# Fitting a helical minibinder to an MftR C-terminal domain

This site posed a problem of mixed chemistry: methionines, leucines and aromatic rings lay close to several arginines, so a partner had to accommodate both grease and charge. The target came from an MftR C-terminal domain-containing protein of an unclassified Streptomyces, and the binder had 85 residues.

Target sequence: MLVEELVGHPVDEPLSSAVQASLASSASARWLADPERARRLVRGMGSVPAIRMRWLAAGREMQDQLVPALAARKGAPENSMEVRLPACVLFDAIGVAMERWVWQDEPEDVAELTRRALHYLRIDE

Starting binder: MSEKARKLKSLFEYIMGLGMGPDFVEEFFKFLSDEEKQEILDLVEEMHDELDELFESGDWTDDEAEEVYDKYEEKLDKIFERIEQ

Predicted starting complex, target first:
Amino acid sequence: MLVEELVGHPVDEPLSSAVQASLASSASARWLADPERARRLVRGMGSVPAIRMRWLAAGREMQDQLVPALAARKGAPENSMEVRLPACVLFDAIGVAMERWVWQDEPEDVAELTRRALHYLRIDE
Amino acid sequence: MSEKARKLKSLFEYIMGLGMGPDFVEEFFKFLSDEEKQEILDLVEEMHDELDELFESGDWTDDEAEEVYDKYEEKLDKIFERIEQ
């Protein structure tokens, strides 16, 4: 789980490395299982407003579960911007990478898209 | 619903919304019993099969997709209520 990866990674390692480790353990199984079916499902569900609203709401609740782990990793208060901003942005970056992946005509590696999104946000700085 | 069940439901809905499959569920639910994991994995696969069939048809409505999703969300609620005991 992403929270467990954050707690388990040494604090001197980049946050993006913990995210990549979490995705790599899951992403290869998705590609083996039928990535075109997966992309079709995500596109379809994401296009239905009532489903997408639940999806986004669940993502926001998952962001709150990251807060204690990020606070511990950074040695900062849970209510600080230093903790709260990365908690919000991390899940949104993953969501953007996934959304791009499912709509690409010639899909890239979703782990690479995620790495690139985190890089643009300077998440390790 | 308890705090634990709510967190597990949010994780399930996040996984379903991203189209992540059974292996992702296993990674995030490794503290559940094998029976509990199997029930969730079966539910996810059943929902994905129904939705994929609907989406592949090319002739579907938002209401039809939501009805499928609502059916499986209700089944999920019952599983998590049982688990949190």
């Amino acid at each position: 789980m992403l929270v467990e990866e954050l707690v388990g990674h040494p604090v001197d390692e980049p946050l993006s490395s913990a995210v990549q480790a979490s995705l790599a353990s899951s992403a290869s199984a998705r590609w083996l299982a039928d990535p075109e079916r997966a992309r079709r499902l995500v596109r379809g569900m994401g296009s239905v407003p009532a489903i997408r609203m639940r999806w986004l709401a669940a993502g926001r609740e998952m962001q709150d579960q990251l807060v204690p782990a990020l606070a511990a990793r950074k040695g900062a208060p849970e209510n600080s911007m230093e903790v709260r901003l990365p908690a919000c942005v991390l899940f949104d970056a993953i969501g953007v990478a996934m959304e791009r992946w499912v709509w690409q005509d010639e899909p890239e590696d979703v782990a690479e898209l995620t790495r690139r999104a985190l890089h643009y946000l300077r998440i390790d700085e | 619903m308890s705090e634990k069940a709510r967190k597990l439901k949010s994780l399930f809905e996040y996984i379903m919304g991203l189209g992540m499959g059974p292996d992702f569920v296993e990674e995030f639910f490794k503290f559940l019993s094998d029976e509990e994991k199997q029930e969730i994995l079966d539910l996810v696969e059943e929902m994905h099969d129904e939705l994929d069939e609907l989406f592949e048809s090319g002739d579907w409505t938002d209401d039809e997709a939501e009805e499928v999703y609502d059916k499986y969300e209700e089944k999920l609620d019952k599983i998590f209520e049982r688990i949190e005991q």

All structures and binding effects were evaluated computationally, and none was measured. Below, target residues are labelled as such, and all others belong to the binder.

## 1. Position 27

Aspartate in place of Glu27 left predicted binding about unchanged. The helix 2 glutamate had only grazed target Met1, whereas aspartate rested against it and hydrogen-bonded to target Ser26. The extra contact brought no clear benefit, and the starting design remained the running best.

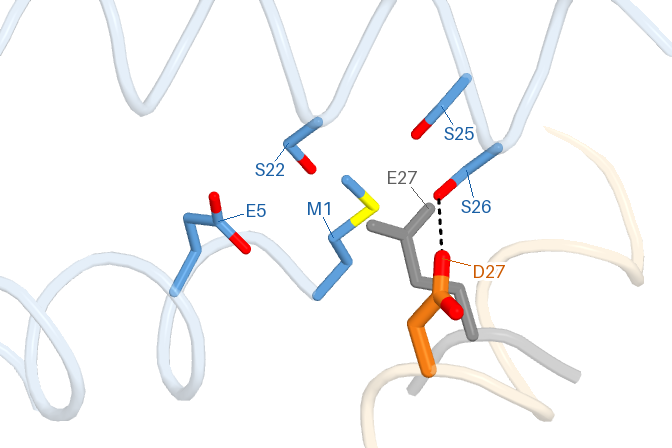
Aspartate in place of Glu27 near target Met1 and Ser26, with the old side chain gray, the new one orange and target residues blue. Throughout, dashed lines are the polar contacts of just the one model drawn; the text counts only contacts that most of the models share.

## 2. Position 66

Tyrosine in place of Glu66 gave a binder modelled as about equally potent. On helix 4, it kept contact with target Ala50 and traded a salt bridge to target Arg54 for packing and a hydrogen bond, apparently an even exchange.

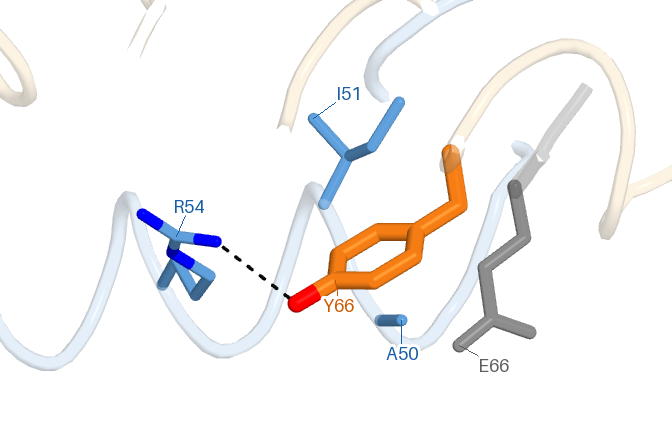
Tyrosine in place of Glu66, with target Ala50, Ile51 and Arg54.

## 3. Positions 14 and 56

With lysine in place of Tyr14 and serine in place of Glu56, the binder was predicted to stick much as before. On helix 1, lysine still reached target Met62 and Phe91, presumably through its hydrocarbon stem. On helix 3, serine replaced the salt bridge to target Arg40 with a hydrogen bond.

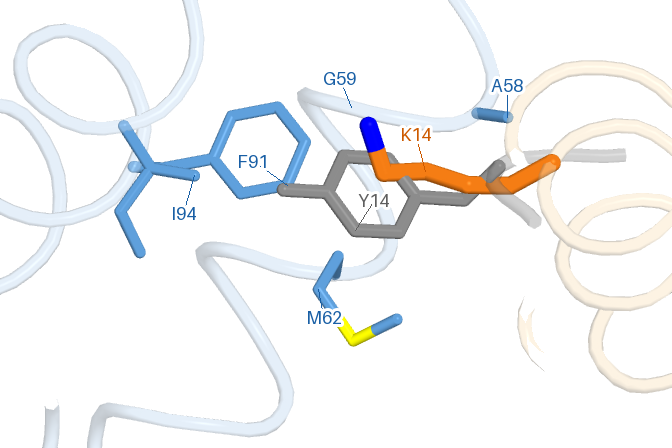
Lysine in place of Tyr14, with target Ala58, Met62 and Phe91.

## 4. Position 24

With valine in place of Phe24, computed affinity stayed roughly level. The helix 2 ring had leaned on target Ser26, while valine only brushed that residue and target Ala27. A ring against a small polar residue probably had contributed little.

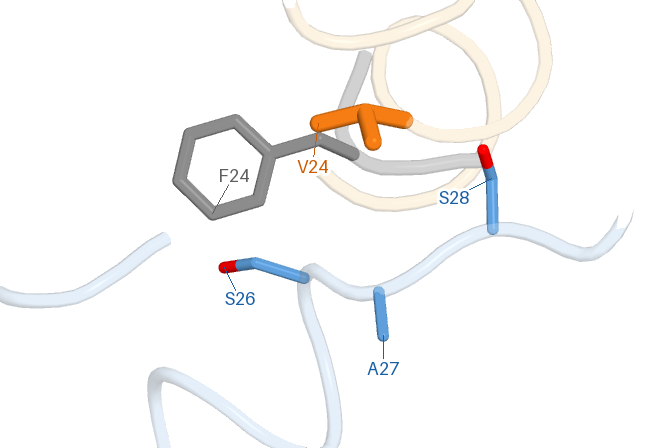
Valine in place of Phe24, with target Ser26, Ala27 and Ser28.

## 5. Positions 10 and 48

Alanine in place of Ser10, together with leucine in place of His48, left expected binding about the same. Alanine kept the contact with target Glu61. On helix 3, leucine added target Trp31 and Met45 to histidine's contact with target Leu41. Losses elsewhere, including Leu18 against target Trp55, may have offset this hydrophobic fit.

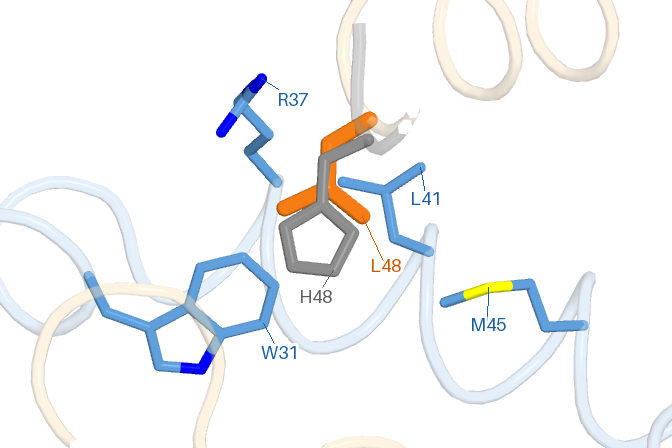
Leucine in place of His48, with target Trp31, Leu41 and Met45.

## 6. Positions 6 and 62

Lysine in place of Arg6 and alanine in place of Asp62 left modelled potency similar. Helix 1 lost its salt bridge to target Glu61, and helix 4 loosened its contact with target Val48. Neither interaction seemed essential.

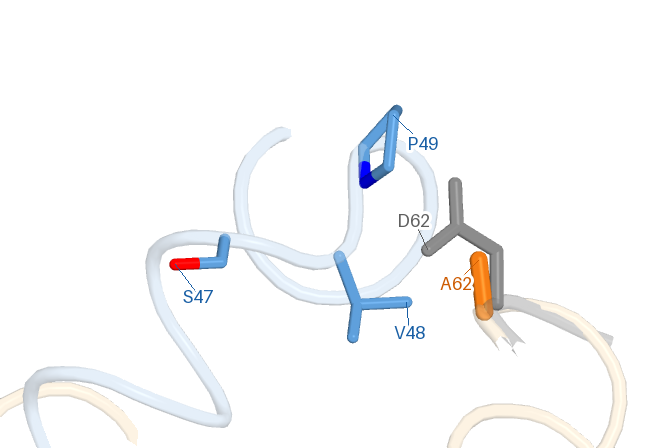
Alanine in place of Asp62, with target Ser47, Val48 and Pro49.

## 7. Position 55

Put simply, threonine in place of Phe55 made the binder stick less tightly in the prediction. The helix 3 ring had covered target Leu41, Gly44 and Met45. Threonine made only glancing contact there, and the pose shifted. Glycine leaves room on a helix surface, which a small polar side chain probably could not fill. Phe55 stayed.

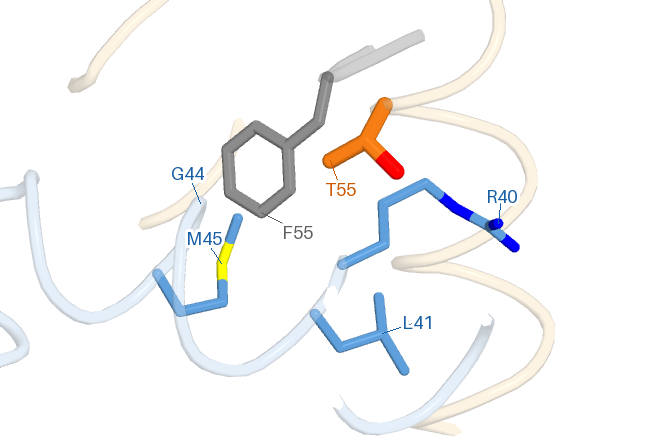
Threonine in place of Phe55, with target Leu41, Gly44 and Met45.

## 8. Position 7

With glutamine in place of Lys7, predicted affinity held about level. Both side chains lay against target Gln65 from helix 1, suggesting that this contact did not require a positive charge.

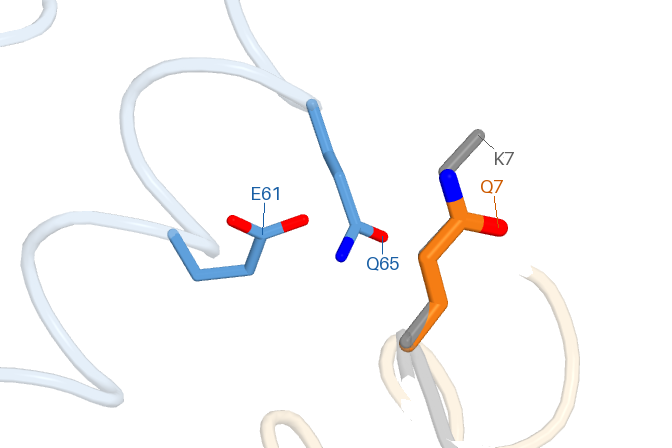
Glutamine in place of Lys7, with target Glu61 and Gln65.

## 9. Position 21

Isoleucine in place of Gly21 made little difference to computed binding. The loop glycine had skimmed target Arg30, and isoleucine found no lasting partner, so its added bulk apparently went unused.

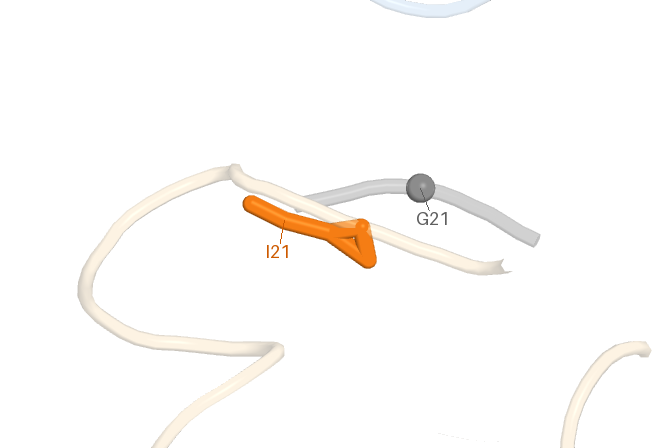
Isoleucine in place of Gly21, with the old binder laid onto the new pose and no target residue near enough to draw.

## 10. Positions 18 and 62

Methionine in place of Leu18, with glutamate in place of Asp62, gave similar expected potency. On helix 1, methionine kept target Met98 and exchanged target Trp55 for Ile94, one hydrophobic neighbour for another. Glutamate moved its contact from target Val48 to Pro49.

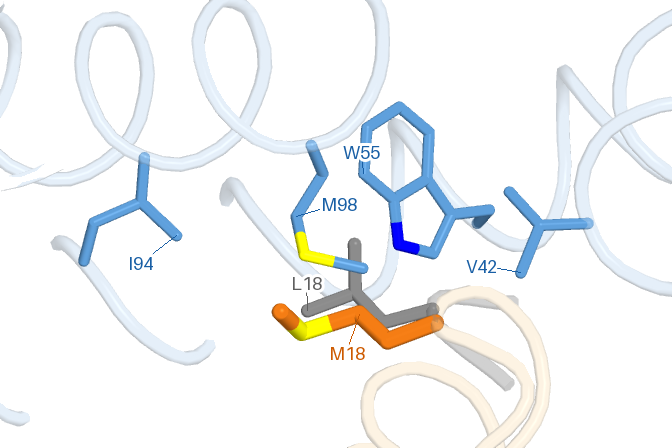
Methionine in place of Leu18, with target Trp55, Ile94 and Met98.

## 11. Position 70

With tryptophan in place of Asp70, the binder was predicted to hold on about as before. The helix 4 ring lay against target Arg54, replacing a salt bridge. Glu66 also lost its bridge to that arginine, but Glu13 gained one, perhaps compensating. The starting design was still the running best.

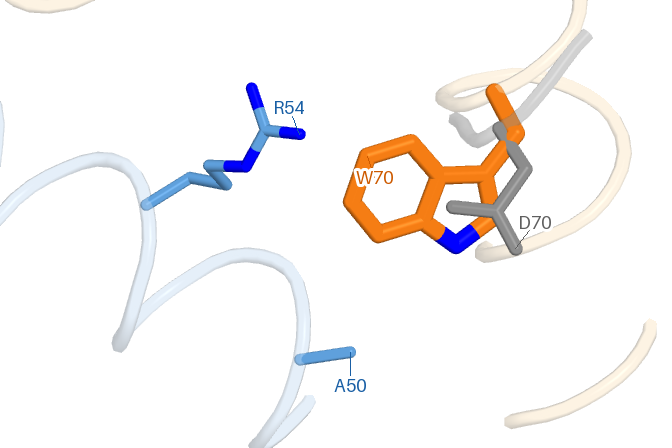
Tryptophan in place of Asp70, with target Ala50 and Arg54.

## 12. Position 26

With leucine in place of Glu26, predicted affinity rose above the running best. Neither residue made steady target contact from helix 2, but the pose shifted. Tyr14 gained a hydrogen bond to target Asp92, Leu18 moved from target Trp55 to Phe91, and Met20 met target Leu23. The benefit was probably indirect, and the contacts did not explain the shift. This mutant became the running best.

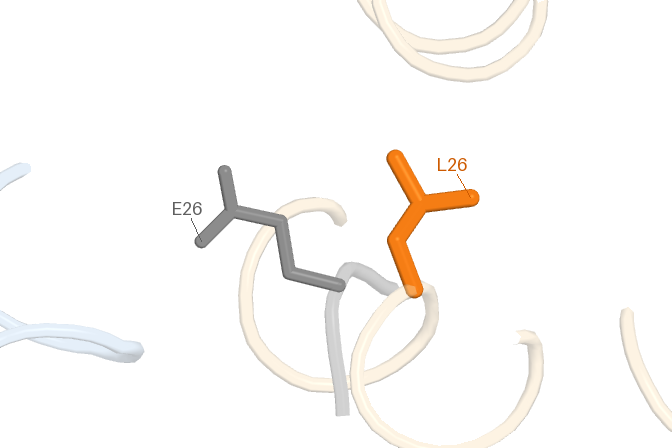
Leucine in place of Glu26, with the old binder laid onto the new pose and no target residue near enough to draw.

## 13. Positions 11 and 23

Arginine in place of Leu11, together with glutamate in place of Asp23, strengthened predicted binding. On helix 1, arginine kept leucine's contacts with target Leu6 and Met62, while glutamate preserved the helix 2 salt bridge to target Arg30. The gains lay elsewhere: Glu13 met target Arg54 and Ala58, and Met20 reached target Val110. Neither change could be credited alone, and both were carried forward with Leu26.

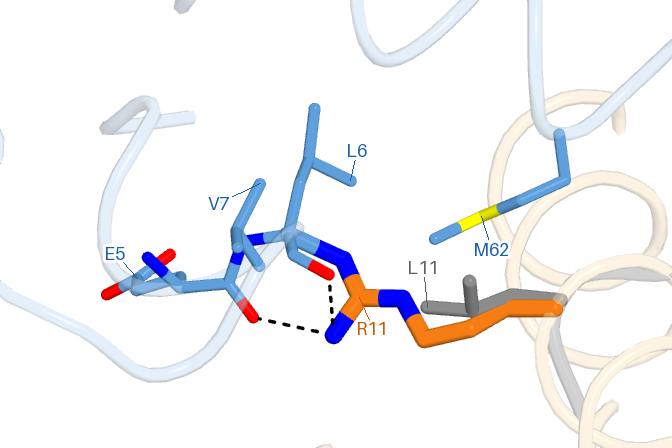
Arginine in place of Leu11, with target Leu6 and Met62.

## 14. Positions 13 and 77

Aspartate in place of Glu13 and glutamate in place of Asp77 left modelled potency near the running best. The shorter helix 1 acid lost contact with target Arg54 and only grazed target Ala58, suggesting that this packing was dispensable. Position 77, on helix 4, had no steady partner either way.

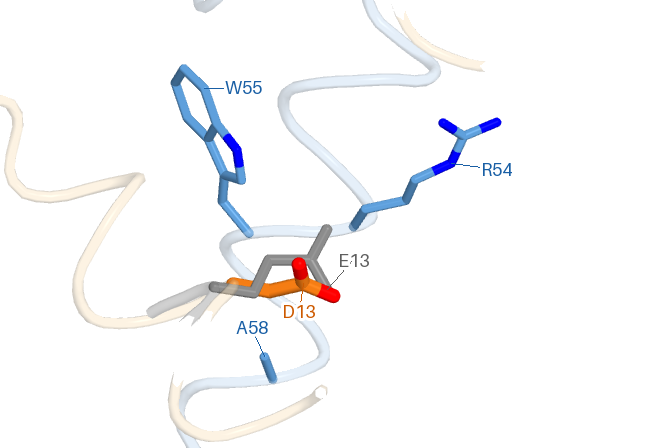
Aspartate in place of Glu13, with target Arg54, Trp55 and Ala58.

## 15. Positions 7 and 27

With glutamate in place of Lys7 and aspartate in place of Glu27, the binder was predicted to stick less tightly. Position 7 lost its packing and backbone hydrogen bond with target Gln65, position 27 drew back from target Ala27, and Tyr14 lost its bond to the backbone of target Asp92. An acid near target Glu61 may have been repelled, unlike the earlier neutral glutamine. Asp27 had been tolerated only in the starting design, however, so blame remained uncertain. Neither change was kept.

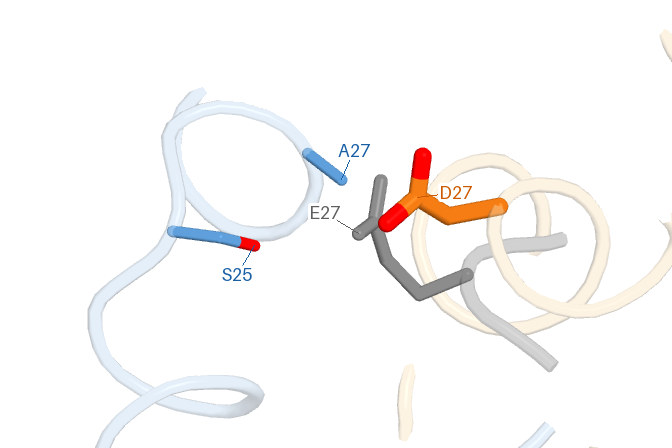
Aspartate in place of Glu27, with target Ser25 and Ala27.

## 16. Position 28

With histidine in place of Phe28, computed affinity sank below the running best. The helix 2 phenylalanine had rested against target Phe91, whereas histidine contacted target Met1 and hydrogen-bonded to its backbone. Met20 also lost target Met98. The more polar ring probably disrupted a hydrophobic cluster, and Phe28 was retained.

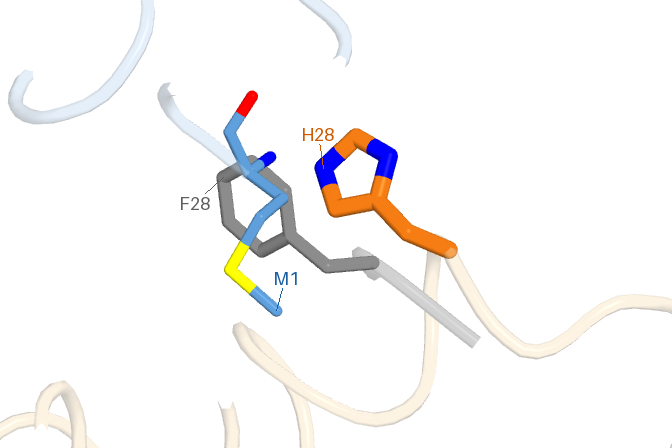
Histidine in place of Phe28 beside target Met1, with the old binder laid onto the new pose.

## What this target wants from a binder

The best design overall was mutant 13, carrying Arg11, Glu23 and Leu26, with a confidently modelled interface and stronger predicted binding than the start.

Final binder: MSEKARKLKSRFEYIMGLGMGPEFVLEFFKFLSDEEKQEILDLVEEMHDELDELFESGDWTDDEAEEVYDKYEEKLDKIFERIEQ

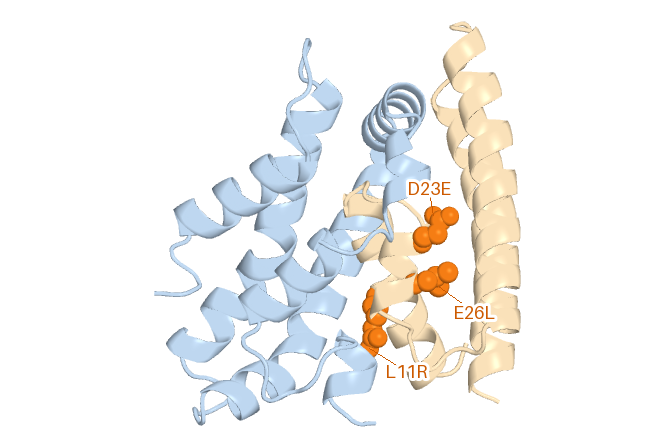
The final complex, with the target pale blue, the binder pale orange and side chains differing from the start as orange spheres.

The predictions favored large nonpolar rings at two positions: Phe55 over target Leu41, Gly44 and Met45, and Phe28 against target Phe91. They also favored leucine at 26, outside the interface, and the pairing of Arg11 with Glu23. In the resulting pose, Tyr14, Leu18 and Met20 covered hydrophobic surface including target Met62, Phe91, Ile94 and Met98, although position 14 had tolerated lysine before the shift.

Acids met the target's arginines: Glu23 and Glu45 at target Arg30, Asp49, Asp52 and Glu56 at target Arg37 or Arg40, and Glu66, Asp70 and Glu73 at target Arg54. The bridges from 56, 66 and 70 each seemed replaceable by another contact with the same arginine. The predictions argued against a small polar residue at 55, a polar ring at 28, and combining Glu7 with Asp27.